# A helical minibinder against a Bacillales replication protein

The target was a replication protein from Bacillales, or possibly a single domain of it.

Target sequence: MSNVVALNNRDQPDRKPMPNDKAALLDSPQGFEVYSRELMRKVFPRLINEAYDVVYADYKRKPEIRDVVAFYFLLQSYIDGNYTRSDGSLNDRFGACFLNYETIQQHLRVDRNRINLLAAILETNGIIRTTGHYEGTKRFKWYFPSFCPHITDDGYIVNEFGETVRPDFSVYLPKRRRKERN

The site centred on strands bearing R129, T130, T131, H133, W142 and F144, near the helical residue E123. It also took in the loop from N159 to E163, which exposed F161 among acidic neighbours, and a loop region including R85, L90, D92 and R93. The binder had 66 residues and met this surface with two helices.

Starting binder sequence: MKFNPQEEVMYDEFLQRFSAAHRRLQQMAENPGAVSPEQIELFIRSFRRLMADFENFLEFVERRQQ

Computed backbone of the complex, before any changes:
Amino acid sequence: MSNVVALNNRDQPDRKPMPNDKAALLDSPQGFEVYSRELMRKVFPRLINEAYDVVYADYKRKPEIRDVVAFYFLLQSYIDGNYTRSDGSLNDRFGACFLNYETIQQHLRVDRNRINLLAAILETNGIIRTTGHYEGTKRFKWYFPSFCPHITDDGYIVNEFGETVRPDFSVYLPKRRRKERN
Amino acid sequence: MKFNPQEEVMYDEFLQRFSAAHRRLQQMAENPGAVSPEQIELFIRSFRRLMADFENFLEFVERRQQ
Repeated sequence: MSNVVALNNRDQPDRKPMPNDKAALLDSPQGFEVYSRELMRKVFPRLINEAYDVVYADYKRKPEIRDVVAFYFLLQSYIDGNYTRSDGSLNDRFGACFLNYETIQQHLRVDRNRINLLAAILETNGIIRTTGHYEGTKRFKWYFPSFCPHITDDGYIVNEFGETVRPDFSVYLPKRRRKERN
Repeated sequence: MKFNPQEEVMYDEFLQRFSAAHRRLQQMAENPGAVSPEQIELFIRSFRRLMADFENFLEFVERRQQ
């Protein structure tokens, strides 16, 4: 038979799927999120490099802002995992946006001032939008991550209307701490 | 028409989207030679979607108040 010529292609031996098998994840009831590959390859590297090489170039002690990556994916996980349309369905952007400071602090181990800085950096780069309201003296913040941004080759978000978003670097600076150079 | 706190948040987000659309229109008007037909088509489609989303939001708020 042709098996002796080693040209008979036999199925590979069955191997148990690796725990991280991508195909198995797509069928998993645990859920998953998608994101633009270019966010990690182009946007976050450009954002981080700009922050440290340009905005903070003269700072002796540079703010830690690399956590914007973890923060974005935390926000993303609360939008897609908790949002399903029903009869009176809301747009995905309307339903997924509240995440209180306590939960963010527990997940990322950052204080409130850092959360506000990270959010401002993401927003000025067009990666999220934020809104907020007051009830008494308490401020409640809402986050609206972008789902399908177009991304330029040099790592900038193009918003839904076709505008390339350029960050306002003034938001990278802690407001009452601008005078503290060292 | 009165908004509850969640509706105020949604309305504020709509205002940001309308502001972005307005800024893009100004940008295109200032340099029309740099605007391709594809960019115009994208803008029109996106703006129609924004209007439809906003109308649905207002209808939702109106029904809740009945």

All structures and binding effects described here were computed, and no binder was ever made or assayed. Each design was built from, and compared with, the best one so far, called the reference. Replacements always refer to the binder.

## E13->D

E13->D was predicted to bind more tightly than the starting design. Either acid at this position in the first helix formed a salt bridge with target R129 and lay against target F144. Aspartate, one methylene shorter, may have held the charge in place with less flexibility, although the contacts themselves showed no difference. This design became the reference.

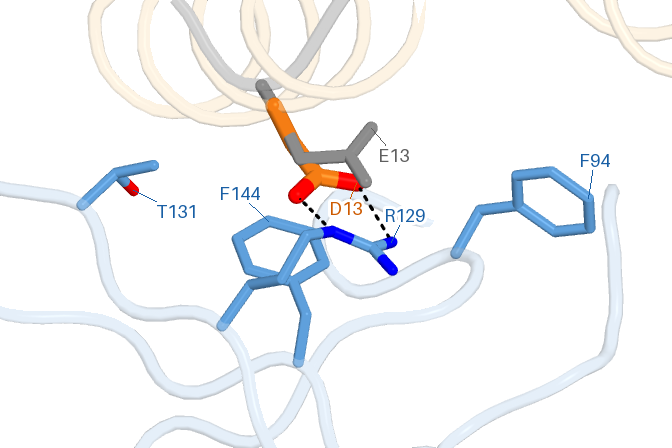
E13->D beside target F94, R129, T131 and F144, with the old side chain in gray, the new one in orange and target residues in blue. Throughout, dashed lines are the polar contacts of just the one model drawn; the text follows the consensus of the predictions, so the two can differ.

## R24->Q

R24->Q caused a large predicted loss. From the first helix, arginine had stretched along target F161, G162 and E163 and hydrogen-bonded to the F161 backbone. Glutamine reached only F161, and binder Q27 also lost its hold on target E163. A long, positive side chain probably suited this acidic loop better than a shorter, neutral one. The reference kept R24.

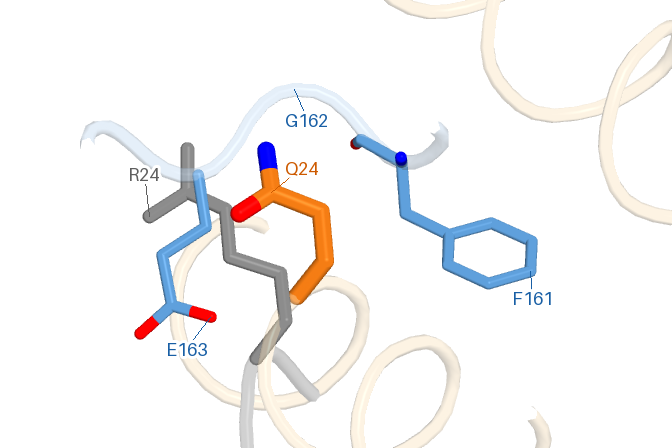
R24->Q with target F161, G162 and E163.

## V9->I + A20->S + Q27->D + S46->T

Predicted affinity decreased sharply with V9->I + A20->S + Q27->D + S46->T, and no reliable binding mode emerged. In the reference, binder V9 sat against target H133, W142 and F144, while the other replaced residues lined the loop around target F161. An aspartate facing target E163 may have been repelled, but no single replacement could be blamed. None was retained.

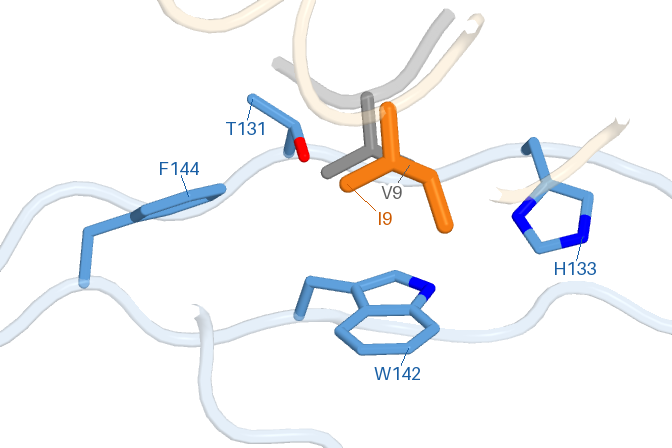
V9->I with target T131, H133, W142 and F144.

## A21->V + R24->D + F43->E + R64->D

A21->V + R24->D + F43->E + R64->D was a much poorer predicted binder, with no dependable placement on the target. Binder A21, R24 and F43 had all rested on target F161, whereas R64 had no stable partner. Bringing carboxylates up to an aromatic ring flanked by glutamates was a plausible cause, though the effects could not be separated. The reference stood.

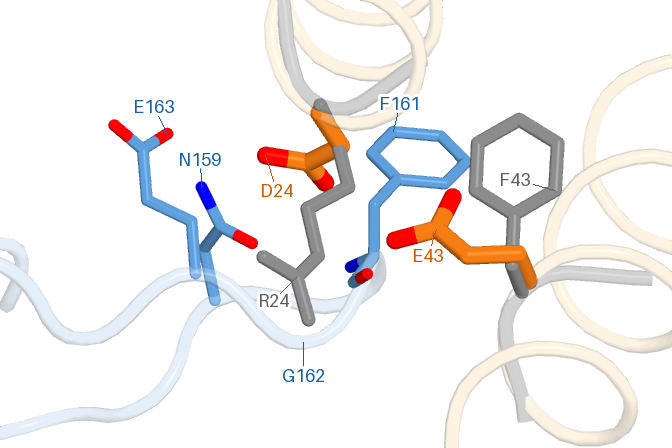
R24->D and F43->E, overlaid on the reference pose, with target N159, F161, G162 and E163.

## D12->P + D13->E + L42->V + F47->M

D12->P + D13->E + L42->V + F47->M was predicted to weaken binding. The contacts changed little: binder P12 still touched target T131, E13 still paired with target R129, and V42 remained peripheral, while M47 settled against target F161. Proline may have strained the first helix, and E13 reversed an earlier predicted gain. The set was discarded.

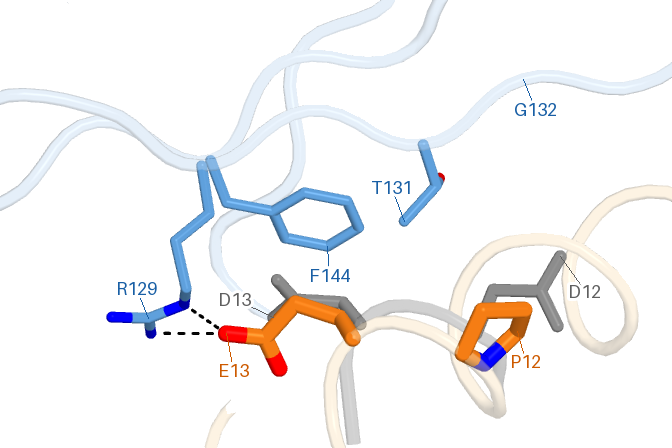
D13->E and D12->P with target R129, T131, G132 and F144.

## F60->N

With F60->N, predicted affinity increased. Phenylalanine, late in the second helix, had only brushed target L90. Asparagine hydrogen-bonded to the L90 backbone and fitted against target R85 and D92. Elsewhere, binder M10 gained contact with target R93, and binder F57 with target D92. A compact amide apparently matched this polar loop better than a bulky ring. The design became the reference, carrying D13 and N60.

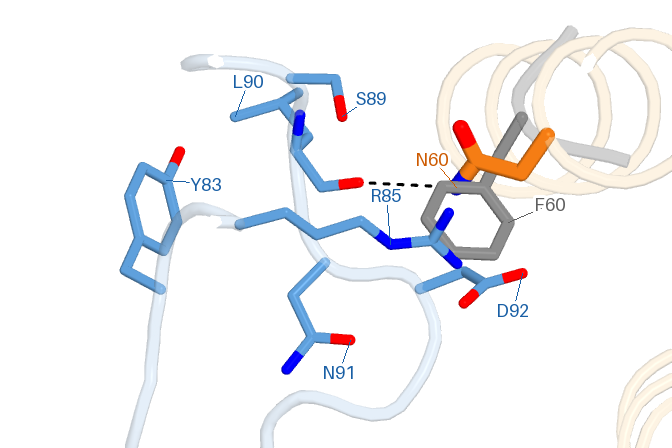
F60->N with target Y83, R85, S89, L90, N91 and D92.

## D13->W

D13->W was predicted to bind more weakly. Tryptophan lay against target R129 and F144 but could not replace the salt bridge, and binder R17 moved away from R129. New contacts from binder V9 and D12 to target T131 did not compensate. Charge pairing seemed to matter more here than added surface, and D13 stayed.

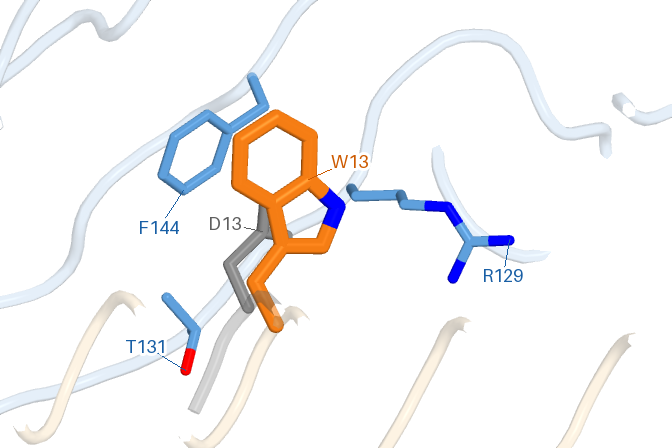
D13->W with target R129, T131 and F144.

## R24->H

R24->H brought a large predicted loss. Histidine preserved both the hydrogen bond to the backbone of target F161 and the packing along F161, G162 and E163, so the contacts did not account for the result. One possibility was that a mostly neutral imidazole lacked the electrostatic attraction of arginine for this loop. The reference was unchanged.

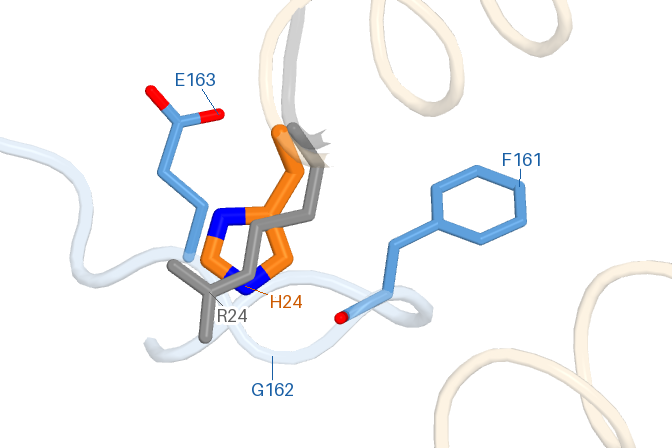
R24->H with target F161, G162 and E163.

## V9->A + Q16->K + A21->G + N56->T

V9->A + Q16->K + A21->G + N56->T left predicted affinity about the same. Binder K16 kept the hydrogen bond to the backbone of target T130 and added a salt bridge with target E123. A9 gave up target H133 and F144, although its backbone bonded to T131. G21 scarcely reached target F161, and T56 lost a hydrogen bond to the backbone of target L90. These changes may have offset one another, and none was adopted.

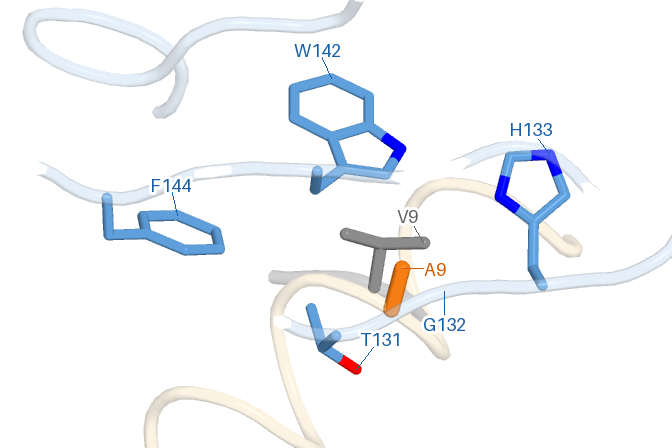
V9->A with target T131, G132, H133, W142 and F144.

## Q16->S

Q16->S was a far poorer predicted binder. Glutamine had reached from the first helix to the backbone of target T130, whereas serine found no lasting partner. Binder N56 and N60 also lost interactions with target L90, suggesting a wider shift. Since lysine had preserved the T130 bond, the position probably needed a hydrogen-bond donor with sufficient reach. Q16 was kept.

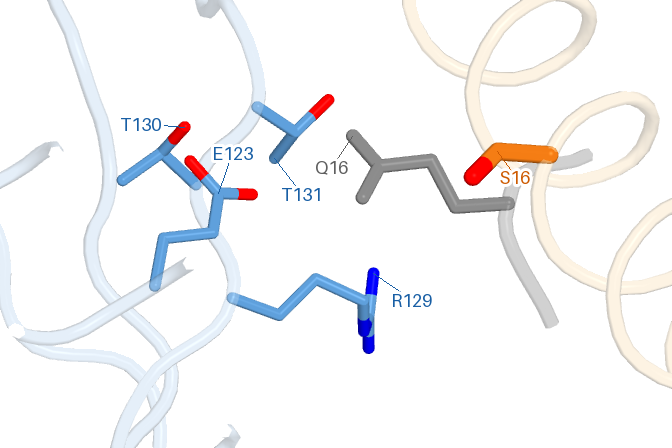
Q16->S with target E123, R129, T130 and T131.

## E7->I

Predicted affinity decreased with E7->I. The glutamate, early in the first helix, had no consistent target contact, and isoleucine merely grazed target D92. Binder R64 gained a salt bridge with D92 but also approached the like-charged target R85. These contacts offered no clear explanation, though a hydrophobic residue may have been ill suited to so polar a margin. E7 remained.

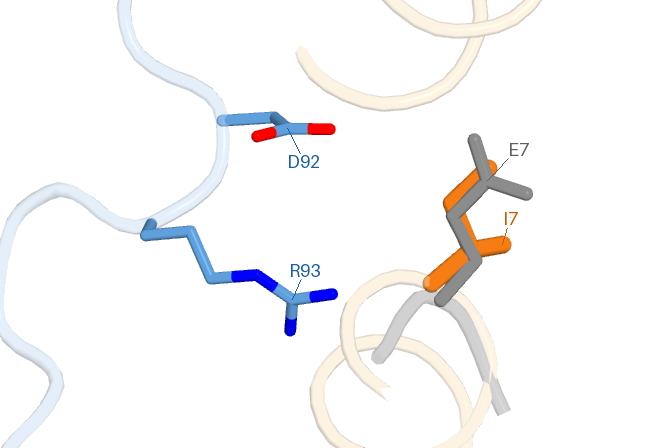
E7->I with target D92 and R93.

## F43->R

F43->R was predicted to weaken binding severely, and the complex could no longer be modelled with confidence. Phenylalanine in the second helix had packed against target F161. Arginine was no substitute despite the nearby glutamates, which suggested that nonpolar packing counted for more here than complementary charge. The reference retained F43.

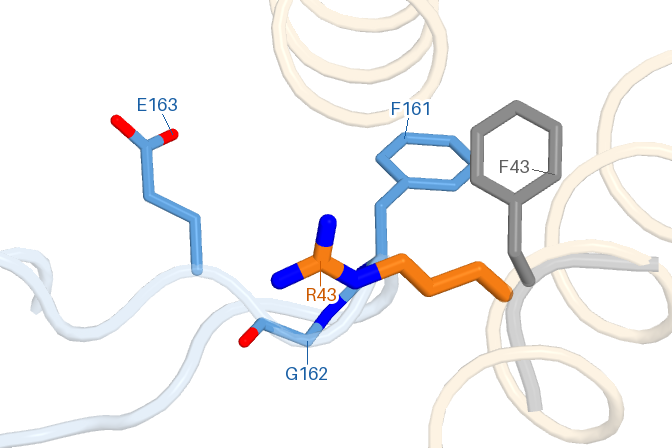
F43->R, overlaid on the reference pose, with target F161, G162 and E163.

## Q16->N + R23->H + F43->Y + N60->H

A large predicted loss followed Q16->N + R23->H + F43->Y + N60->H. Binder N16 and H60 lacked the hydrogen bonds to the backbones of target T130 and L90, respectively. H23 exchanged a salt bridge with target E163 for a hydrogen bond, while Y43 still lay on target F161. Several polar links thus suffered together, and their individual costs were unknown. The design was set aside.

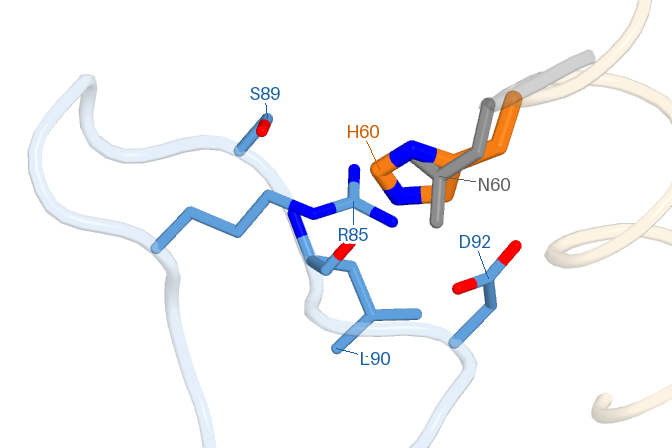
N60->H with target R85, S89, L90 and D92.

## R17->E

R17->E was predicted to bind far more weakly and yielded no credible pose. In the first helix, arginine had formed a salt bridge with target E160 while lying close to target R129. Reversing the charge might have been expected to ease repulsion from R129, but it also put an acid near E160 and binder D13. The E160 pairing appeared to be the more important, and R17 stayed.

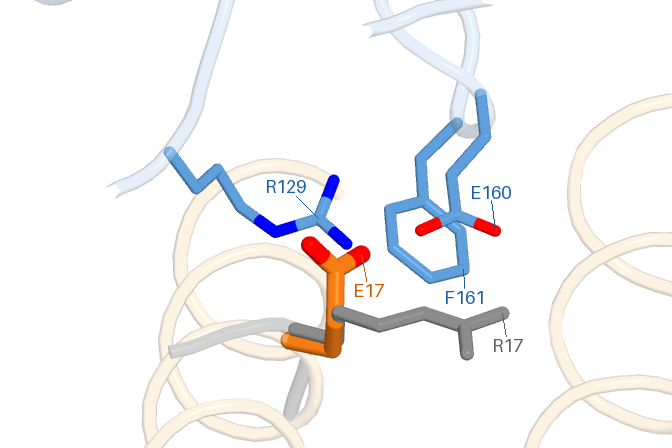
R17->E, overlaid on the reference pose, with target R129, E160 and F161.

## L42->T + N56->L + N60->Q + R63->H

Predicted affinity decreased greatly with L42->T + N56->L + N60->Q + R63->H. Both binder asparagines had hydrogen-bonded to the backbone of target L90. Leucine had no side-chain donor, and the longer glutamine only skimmed target R93. Binder positions 42 and 63 had been marginal to begin with, so detachment from the L90 loop was the likelier cause, though unproven. The reference stood.

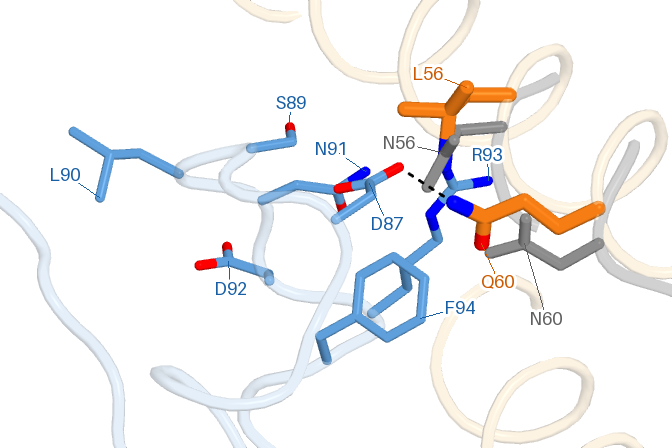
N60->Q and N56->L with target D87, S89, L90, N91, D92, R93 and F94.

## S46->E

S46->E produced a large predicted loss, leaving the binder without a well-defined position. Serine in the second helix had nestled against target F161 and hydrogen-bonded to the backbone of target E160. Glutamate probably crowded this close approach and brought negative charge up to an acidic loop. It was not carried forward.

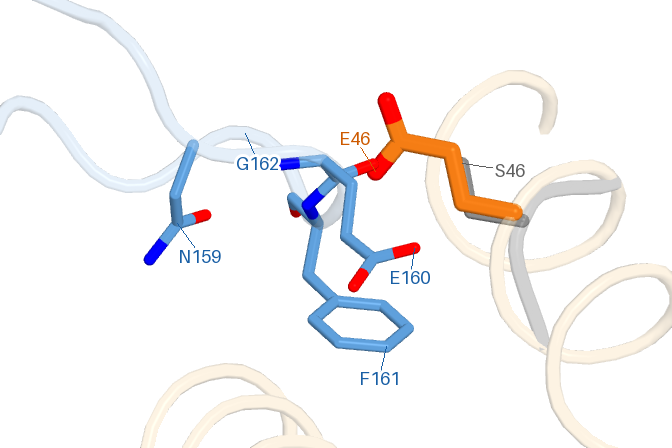
S46->E, overlaid on the reference pose, with target N159, E160, F161 and G162.

## Q6->E + A20->L + L42->I + S46->G

Q6->E + A20->L + L42->I + S46->G was predicted to strengthen binding. Binder E6 stayed against target W142 and added a salt bridge with target R93. L20 offered target F161 a larger nonpolar side chain, and I42 remained peripheral. G46 gave up the hydrogen bond to the backbone of target E160, which was evidently dispensable in this setting. The new charge pair and the leucine were plausible contributors, but neither was tried alone. This design became the reference.

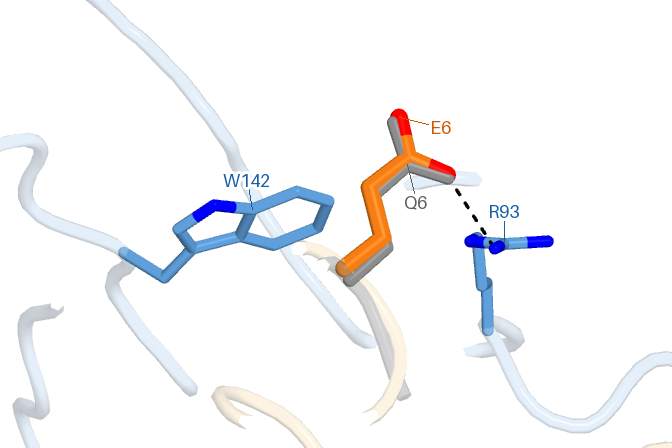
Q6->E with target R93 and W142.

## R24->A

R24->A was a poorer predicted binder. In this reference, arginine spanned target F161 to E163 and hydrogen-bonded to the G162 backbone, while alanine touched only F161. Binder R17 and R23 gained packing on target F161 and E163, respectively, which may have softened the loss. The decline was smaller than with glutamine or histidine, but those were tried in different references. R24 was retained.

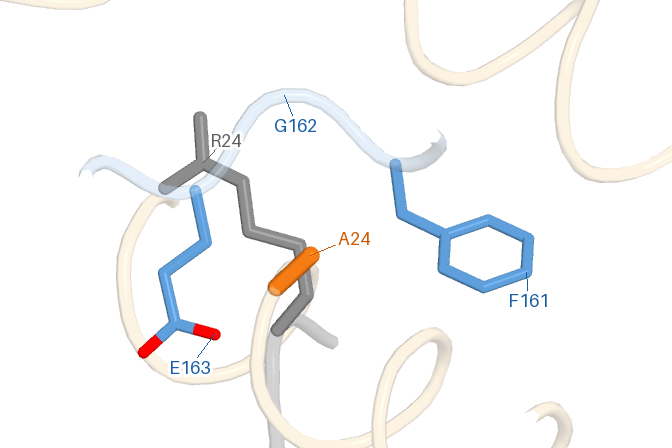
R24->A with target F161, G162 and E163.

## The final design

The best design carried Q6->E + E13->D + A20->L + L42->I + S46->G + F60->N. It was predicted to bind much more tightly than the starting design, and its interface was modelled with confidence.

Final binder sequence: MKFNPEEEVMYDDFLQRFSLAHRRLQQMAENPGAVSPEQIEIFIRGFRRLMADFENFLENVERRQQ

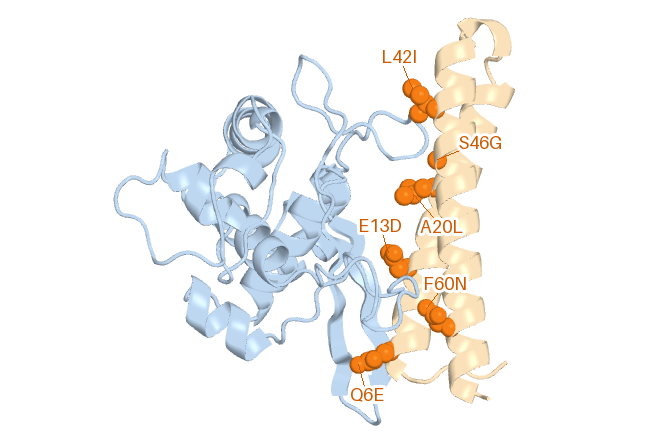
The final complex, with the target in pale blue, the binder in pale orange and side chains that differ from the start as orange spheres.

## What the target asked of a binder

The predictions favored a nonpolar cradle for target F161, with positive charge along its acidic rim. Binder F43 was central to the cradle, accompanied by L20, A21 and L50. R17 paired with target E160, R23 with E163, and R24 lay along the loop, where arginine outdid every alternative tried. Position 46 appeared to need a small residue such as serine or glycine.

On the strands, the predictions favored a short acid at binder position 13 against target R129, and a long donor at 16 for the backbone of target T130. Binder V9 supplied nonpolar packing on target H133, W142 and F144. An acid at 6 paired with target R93, though its benefit was seen only in combination. At the target's L90 loop, binder asparagines at 56 and 60 bonded to the backbone, with the clearer evidence for 60.

The predictions argued against acids at binder positions 17 and 46, a charged residue at 43, a short side chain at 16, bulky aromatics at 13 and 60, and isoleucine at 7.